Student: How does a nanobody grip a largely helical surface where aromatic side chains lie among both acidic and basic ones?

Tutor: It has to cover the nonpolar parts while accommodating the charges around them, since burying a polar group without a partner costs energy. That is the problem at this site on a diguanylate cyclase phosphodiesterase domain-containing protein from Companilactobacillus. All the structures and binding effects we discuss are computed, and none is measured.

Student: Here is the target: MSLQNIKEFSLLLHQYNIALVIDDVGTGSNTFDNIKFLLPYVDKIKLAMQNLRMENRAEEIPGYIAFWVKQAKKYCLDMVLEGVEDSNDQVLAEKFGIDLQQGYLYGKPSMV

And here is the starting nanobody: EVQLVESGGGLVQAGGSLRLSCVASGITLEDRYLAWYRQPPGNERDWVATIFEDIPSYADSVKGRFTVSRDNAKNTLYLQMNSLEPEDTATYYCWDFNSNIWGQGTLVTVSS

Backbone model:
């Protein structure tokens, strides 16, 4: 799909009030480099913290969140945290200014 | 083609020092989330150190002994390893989170 086609598709979805979401950012094939050209045209990203836990990489979760919070602010994206398990996750979300409701970040990030 | 190439591994006596290098091609390391991991013989890969926005983080087992840094002009990530212990024996890997690309590794052997 060309960049022009992605831009036109995003505008069409916005006319119908439909949010465009990228799942599992930063894991699998959805690396930042692979998806960054899409970020100006999407509304939400989902972070899959459980994928890091299953790979015994829980120590990376704060950095994973910090990276994507920066991107969400830069590209004005809503963030969804998946795999919120306990109060430690809530403390971490509060540290980065994420307003948790079932792992959602509500409100638009400010410009840099 | 994106590549990360580690070098600087070798045999060193306990208490000694080594500096590992990870030279990148096909990408620019500036502003990336970069890490060092290590895989001890017969064990799983463990996180060692991360650098993001020029702020380093370290695993407890290496804190105070290892230093991660980046030279943007040389497009190179470094790991300075001091006060080496036999438990530091491992293959060391450079990792770029933004692309999810790993180097091929460099072997460090610490003899007693």
């Amino acid at each position: 799909m060309s960049l022009q086609n992605i831009k036109e598709f995003s505008l069409l979805l916005h006319q119908y009030n439909i949010a465009l979401v990228i799942d599992d950012v930063g894991t699998g094939s959805n690396t930042f480099d692979n998806i960054k050209f899409l970020l100006p045209y999407v509304d939400k990203i989902k972070l899959a913290m459980q994928n890091l836990r299953m790979e015994n990489r829980a120590e990376e979760i704060p950095g994973y969140i910090a990276f994507w919070v920066k991107q969400a602010k830069k590209y004005c994206l809503d963030m969804v945290l998946e795999g919120v398990e306990d109060s430690n996750d809530q403390v971490l979300a509060e540290k980065f200014g994420i307003d948790l409701q079932q792992g959602y970040l509500y409100g638009k990030p400010s410009m840099v | 083609e994106v590549q990360l190439v580690e070098s600087g591994g070798g045999l060193v006596q306990a208490g000694g020092s080594l500096r590992l290098s990870c030279v990148a091609s096909g990408i620019t390391l500036e502003d990336r989330y970069l890490a060092w991991y290590r895989q001890p013989p017969g064990n799983e890969r463990d996180w060692v150190a991360t650098i993001f926005e020029d702020i380093p983080s370290y695993a407890d087992s290496v804190k105070g002994r290892f230093t991660v840094s980046r030279d943007n002009a040389k497009n190179t990530l470094y790991l300075q390893m001091n006060s080496l212990e036999p438990e530091d024996t491992a293959t060391y890997y450079c990792w770029d989170f933004n692309s999810n690309i790993w180097g091929q590794g460099t072997l460090v052997t610490v003899s007693s």

We number sequentially along each chain, without an antibody scheme, and compare each variant with the reference, the best design so far. What does S99E do?

Tutor: Computed binding goes down sharply. The binder's Ser99, in CDR3, only grazes the target's Thr31 and Asp33, and with glutamate the complex has no reliable pose. An acid near Asp33 may be repelled in this arrangement.

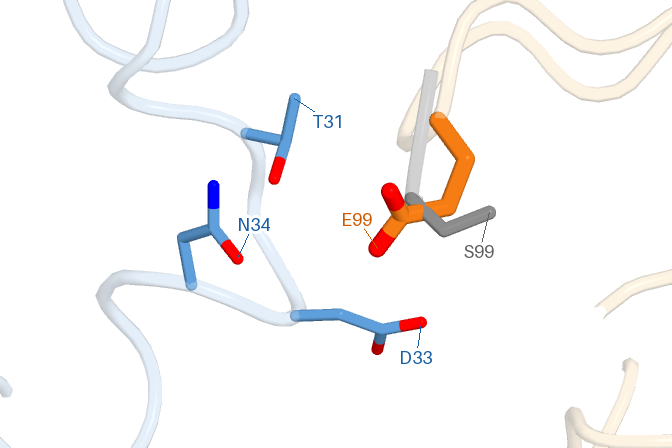
S99E near the target's Thr31, Asp33 and Asn34, with the old side chain gray, the new one orange and target residues blue. Each close-up shows one of several predicted models, with close polar atoms joined by dashes; the text counts only contacts that most of the models share.

Student: And the shorter acid, S99D?

Tutor: It also ranks far worse, with no dependable placement. Shortening the side chain leaves its negative charge, which fits the same possible conflict with the target's Asp33.

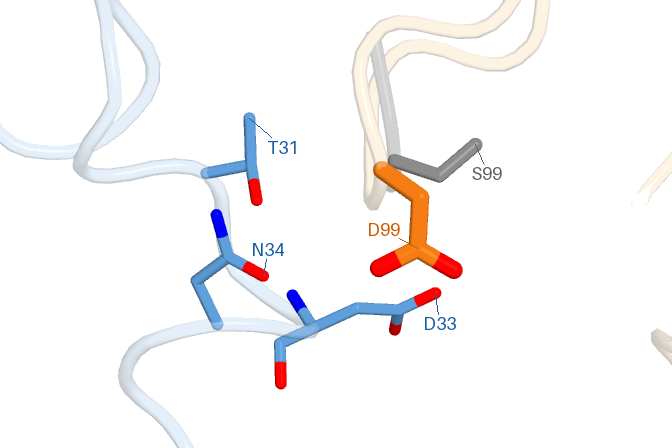
S99D laid onto the reference pose, beside the target's Thr31, Asp33 and Asn34.

Student: What about F97W?

Tutor: That is predicted to be very harmful. The binder's Phe97, in CDR3, rests against the target's Gly26, Tyr64 and Phe67. Tryptophan leaves the pose uncertain, perhaps because its fused rings are too bulky for that space.

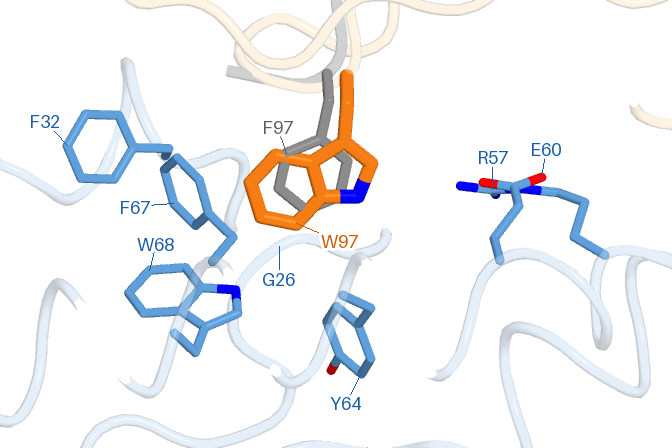
F97W among target residues including Gly26, Tyr64, Phe67 and Trp68.

Student: How does E53D fare?

Tutor: It ranks better and becomes the reference. In CDR2, the binder's Glu53 lies against the target's Lys70 and forms a salt bridge with it. Aspartate keeps both interactions, and the binder's Phe52 now packs against Lys70 too. The shorter acid may let that ring approach the lysine's hydrocarbon stem.

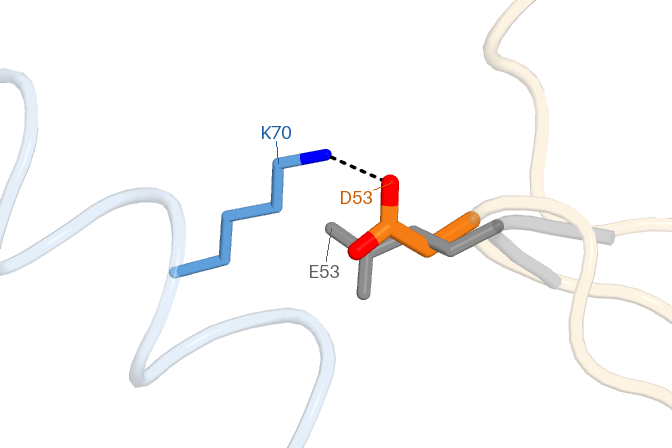
E53D beside the target's Lys70.

Student: What happens with Y33I, W95G and S99T together?

Tutor: Computed binding falls a long way. In the reference, the binder's Tyr33, in CDR1, covers the target's Gly63 and Phe67. In CDR3, Trp95 brushes the target's Arg57 and Glu60, and Ser99 skims Thr31 and Asp33. The variant has no trustworthy pose. Swapping tryptophan for glycine could loosen the loop, but no mutation can be blamed individually.

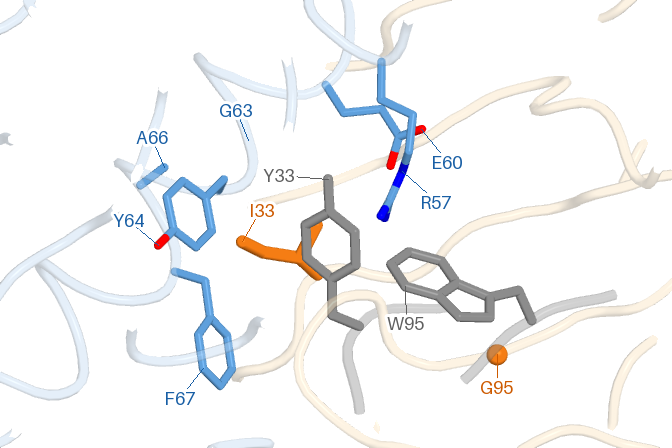
Y33I and W95G near target residues including Arg57, Glu60, Gly63 and Phe67.

Student: And S99E, now that the binder carries Asp53?

Tutor: It is predicted to be strongly harmful here too. The serine's light touch on the target's Thr31 and Asp33 gives way to an uncertain complex, so the CDR2 mutation is not enough to accommodate this acid.

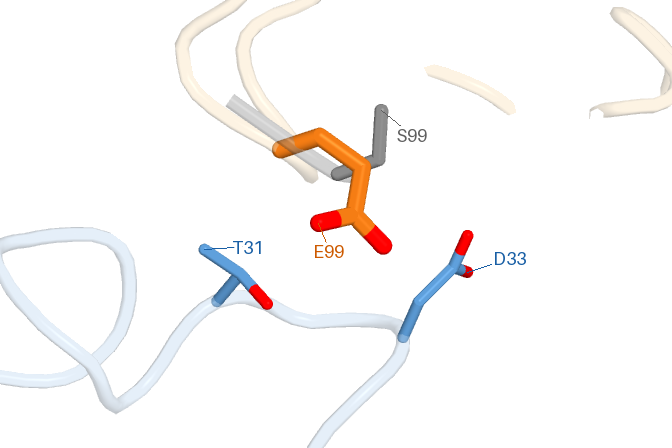
S99E beside the target's Thr31 and Asp33.

Student: What does N98E do?

Tutor: It ranks much worse. The binder's Asn98, in CDR3, makes backbone-to-backbone hydrogen bonds with the target's Phe32 and Asp33 and packs against Phe32 and Phe67. With glutamate, no convincing pose emerges. A longer, charged side chain probably fits poorly against those rings.

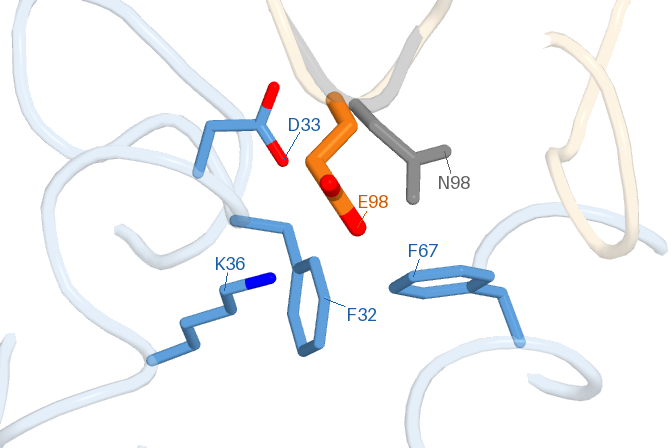
N98E laid onto the reference pose, near the target's Phe32, Asp33, Lys36 and Phe67.

Student: How about D53W, F97K and N98W?

Tutor: Computed binding drops steeply, and the binder cannot be placed reliably. The variant removes the acid paired with the target's Lys70, puts a charge where a ring met the target's Gly26, Tyr64, Phe67 and Trp68, and greatly enlarges the binder's residue 98. Any of these could be responsible.

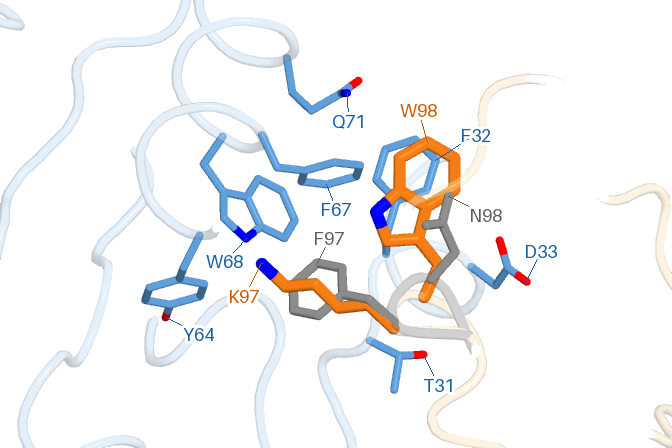
F97K and N98W laid onto the reference pose, near target residues including Phe32, Tyr64, Phe67 and Trp68.

Student: And R32N, F52Q and W95E?

Tutor: The combination is predicted to be very harmful. The binder gives up Arg32, the CDR1 salt-bridge partner of the target's Asp33, and the Phe52 ring that lies on the target's Phe67 and Lys70. It also gains an acid at position 95, near the target's Arg57 and Glu60. The pose is unresolved, and the effects cannot be separated.

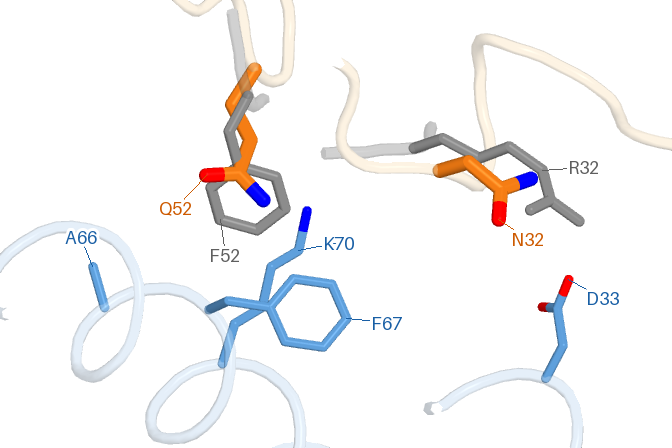
F52Q and R32N laid onto the reference pose, with the target's Asp33, Ala66, Phe67 and Lys70.

Student: What comes of Y33L, F97Y and S99E?

Tutor: Computed binding goes up, and all three carry forward in the new reference. The binder's Leu33 keeps contact with the target's Phe67 but leaves Gly63. Tyr97 retains the old ring's packing, extends it to the target's Thr31 and Phe32, and hydrogen-bonds to Trp68 and the backbone of Gly26 and Phe32. Its hydroxyl offers a polar group that phenylalanine lacks. The binder's Glu99 forms a salt bridge with the target's Lys36.

Elsewhere, the binder's Asp31, in CDR1, pairs with the target's Lys70, and its Asp96 no longer sits near the like-charged target Asp33. Lost are the binder's Arg32 salt bridge and the Asn98 backbone bond to the target's Phe32. Since S99E alone is predicted to be harmful, its companions may reposition the loop so that glutamate finds a partner, but none earns the credit separately.

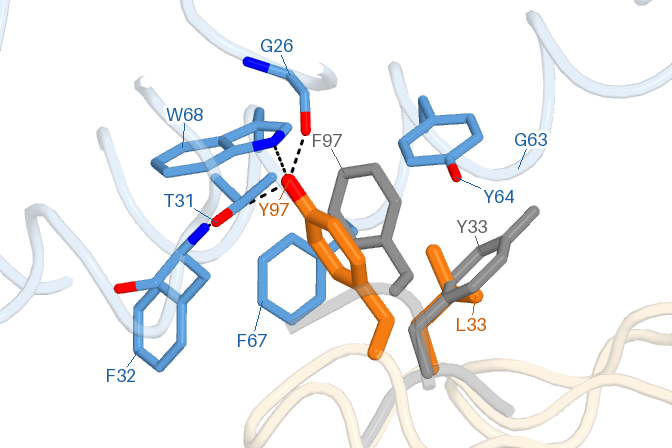
F97Y and Y33L with target residues including Gly26, Phe32, Phe67 and Trp68.

Student: What about D31Y, D53M and N98G?

Tutor: That variant ranks far worse and has no credible pose. The binder's Asp31 and Asp53 both pair with the target's Lys70, and neither replacement is charged. Glycine also removes the side chain lying against the target's Phe32 and Phe67. Either kind of loss might matter.

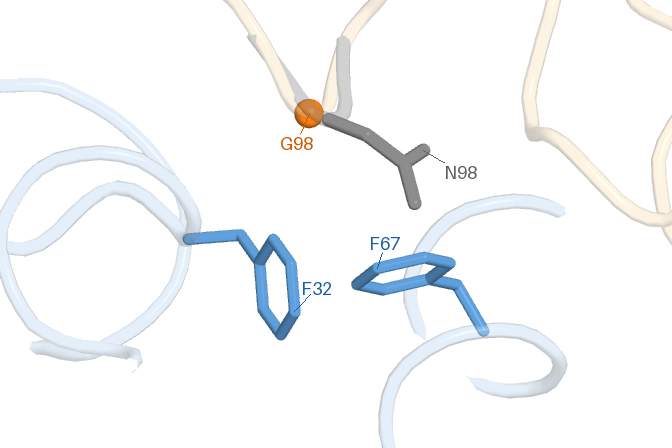
N98G laid onto the reference pose, beside the target's Phe32 and Phe67.

Student: And F52D?

Tutor: Computed binding goes down heavily. The binder's Phe52 now packs against the target's Ala66, Phe67 and Lys70, whereas aspartate gives no settled pose. Even with a lysine nearby, a small acid seems a poor substitute for a broad nonpolar ring.

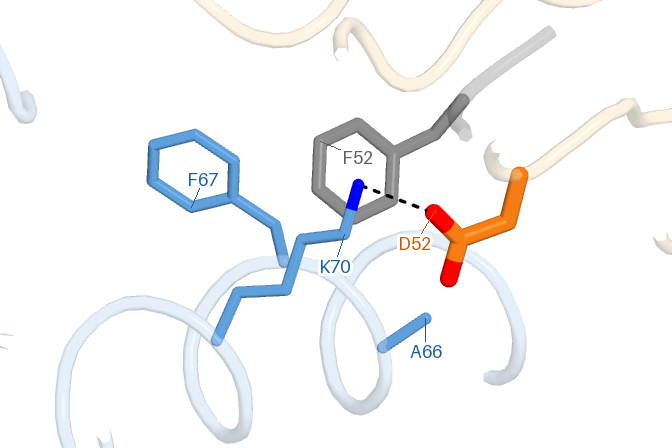
F52D beside the target's Ala66, Phe67 and Lys70.

Student: How does N98Q do?

Tutor: It ranks much worse. Glutamine still packs against the target's Phe32 and Phe67, as asparagine does. However, the binder's Glu99 comes close to the target's Asp33, and Tyr97 loses contact with the target's Thr31. The extra methylene may shift the loop, so even a conservative mutation can disturb its neighbors.

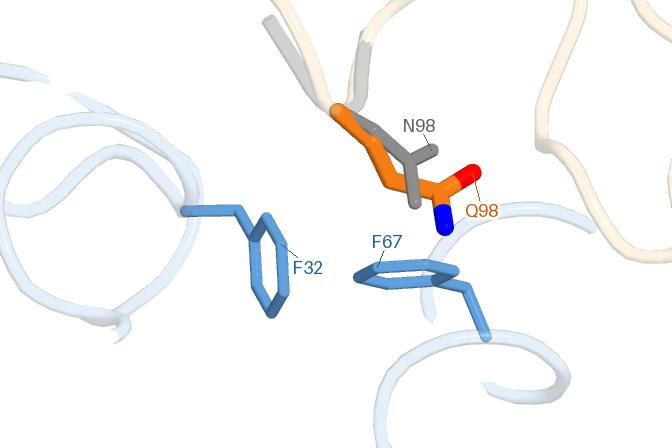
N98Q beside the target's Phe32 and Phe67.

Student: What does F52I give?

Tutor: It is predicted to be highly harmful, with an uncertain pose. Isoleucine is nonpolar but branched, and may not reproduce the ring's flat contact with the target's Ala66, Phe67 and Lys70.

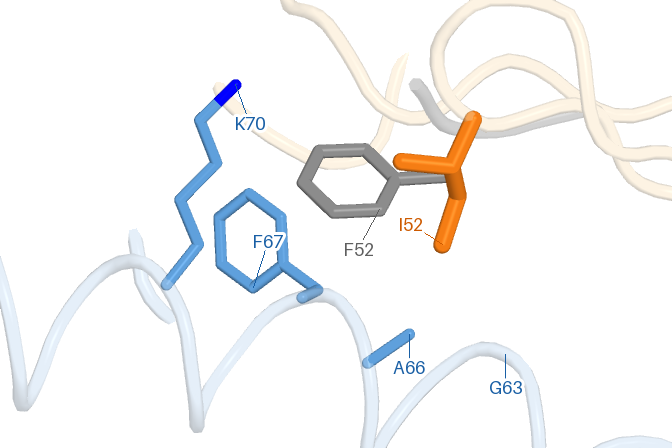
F52I laid onto the reference pose, near the target's Gly63, Ala66, Phe67 and Lys70.

Student: And F52H?

Tutor: Computed binding again falls sharply, and no reliable placement emerges. Histidine is flat, but smaller and more polar. Taken with aspartate and isoleucine, this suggests that the same target patch needs size, flatness and nonpolar character together.

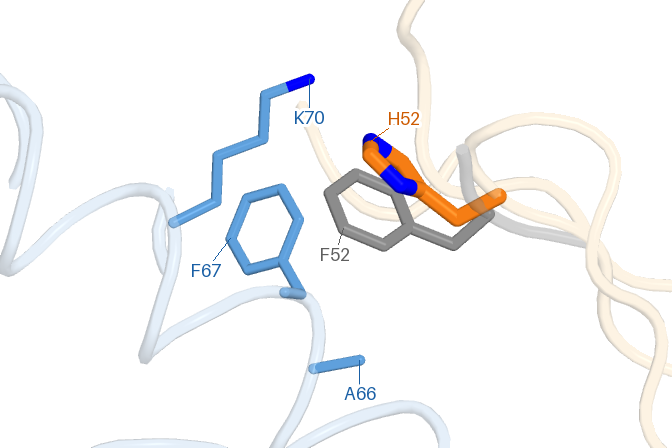
F52H laid onto the reference pose, beside the target's Ala66, Phe67 and Lys70.

Student: What about L33K, F52L and N98D?

Tutor: Together they rank far worse, leaving the pose in doubt. All three original binder residues touch the target's Phe67. Putting charges beside that ring while removing its aromatic partner plausibly spoils the packing, though each mutation's share is unknown.

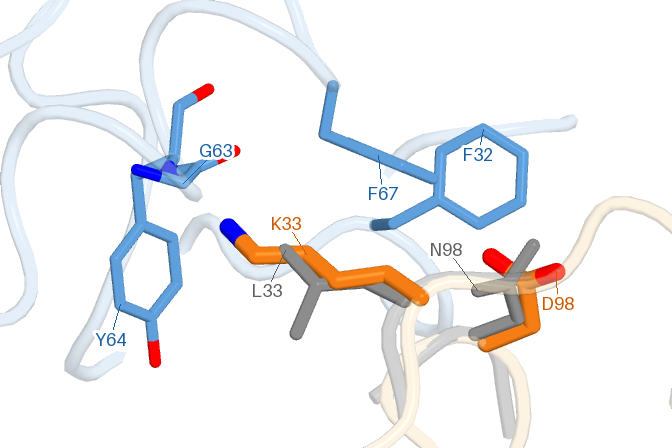
L33K and N98D laid onto the reference pose, near the target's Phe32, Gly63, Tyr64 and Phe67.

Student: How does P56T fare?

Tutor: It is predicted to be helpful and becomes the reference. Neither proline nor threonine at this CDR2 position contacts the target consistently, so direct contact cannot explain it. The binder's Thr50 and framework Trp47 gain hydrogen bonds to the target's Glu60, and Trp47 packs against the target's Arg57 instead of Glu59. The binder's Tyr37 loses its hydrogen bond to Glu60, and its Asp60 loses a backbone hydrogen bond with the target's Glu59. Removing proline's constraint may let this face settle differently.

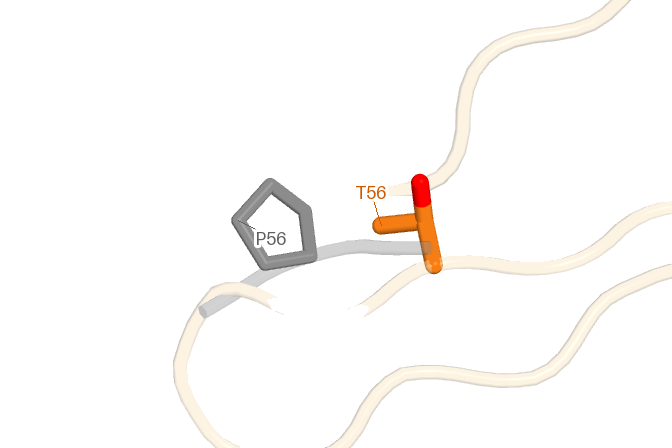
P56T, with no target residue close enough to be drawn.

Student: Which design is best overall?

Tutor: The one carrying Y33L, E53D, P56T, F97Y and S99E. It ranks far better than the start, and its predicted interface is confident.

Its sequence is: EVQLVESGGGLVQAGGSLRLSCVASGITLEDRLLAWYRQPPGNERDWVATIFDDITSYADSVKGRFTVSRDNAKNTLYLQMNSLEPEDTATYYCWDYNENIWGQGTLVTVSS

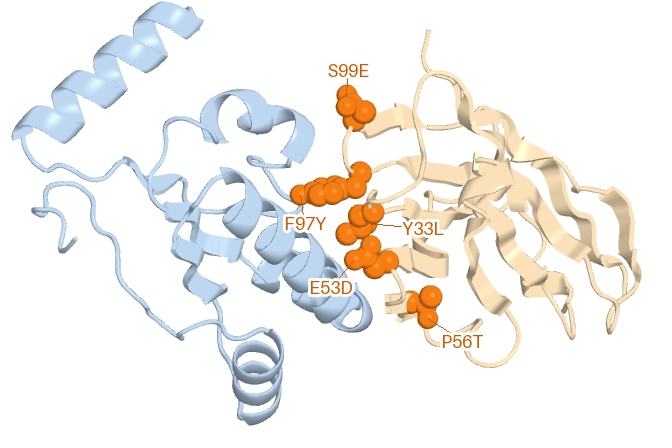
The final complex, with the target pale blue, the binder pale orange and side chains that differ from the start as orange spheres.

Student: So what does this target want from a binder?

Tutor: The predictions favor close packing around the target's Phe67, supplied by the binder's Leu33, Phe52, Tyr97 and Asn98. Position 52 favors a large nonpolar ring, and 98 a short neutral amide. Position 97 suits a single aromatic ring, with tyrosine also hydrogen-bonding to the target's backbone and Trp68, although its benefit appears only in combination.

Around that core, they favor matched polar partners. The binder's Asp31 pairs with the target's Lys70, Glu99 with Lys36, and framework Lys63 with Glu59. Its Trp47 and Thr50 hydrogen-bond to the target's Glu60, and Tyr37 to Arg57. Aspartate at 53 and threonine at 56 are each favored, though neither is among the final design's main contacts.

The predictions argue against tryptophan at 97, longer side chains at 98, and aspartate, isoleucine or histidine at 52. They also disfavor an acid at 99 unless the surrounding residues let it reach the target's Lys36 and keep clear of Asp33.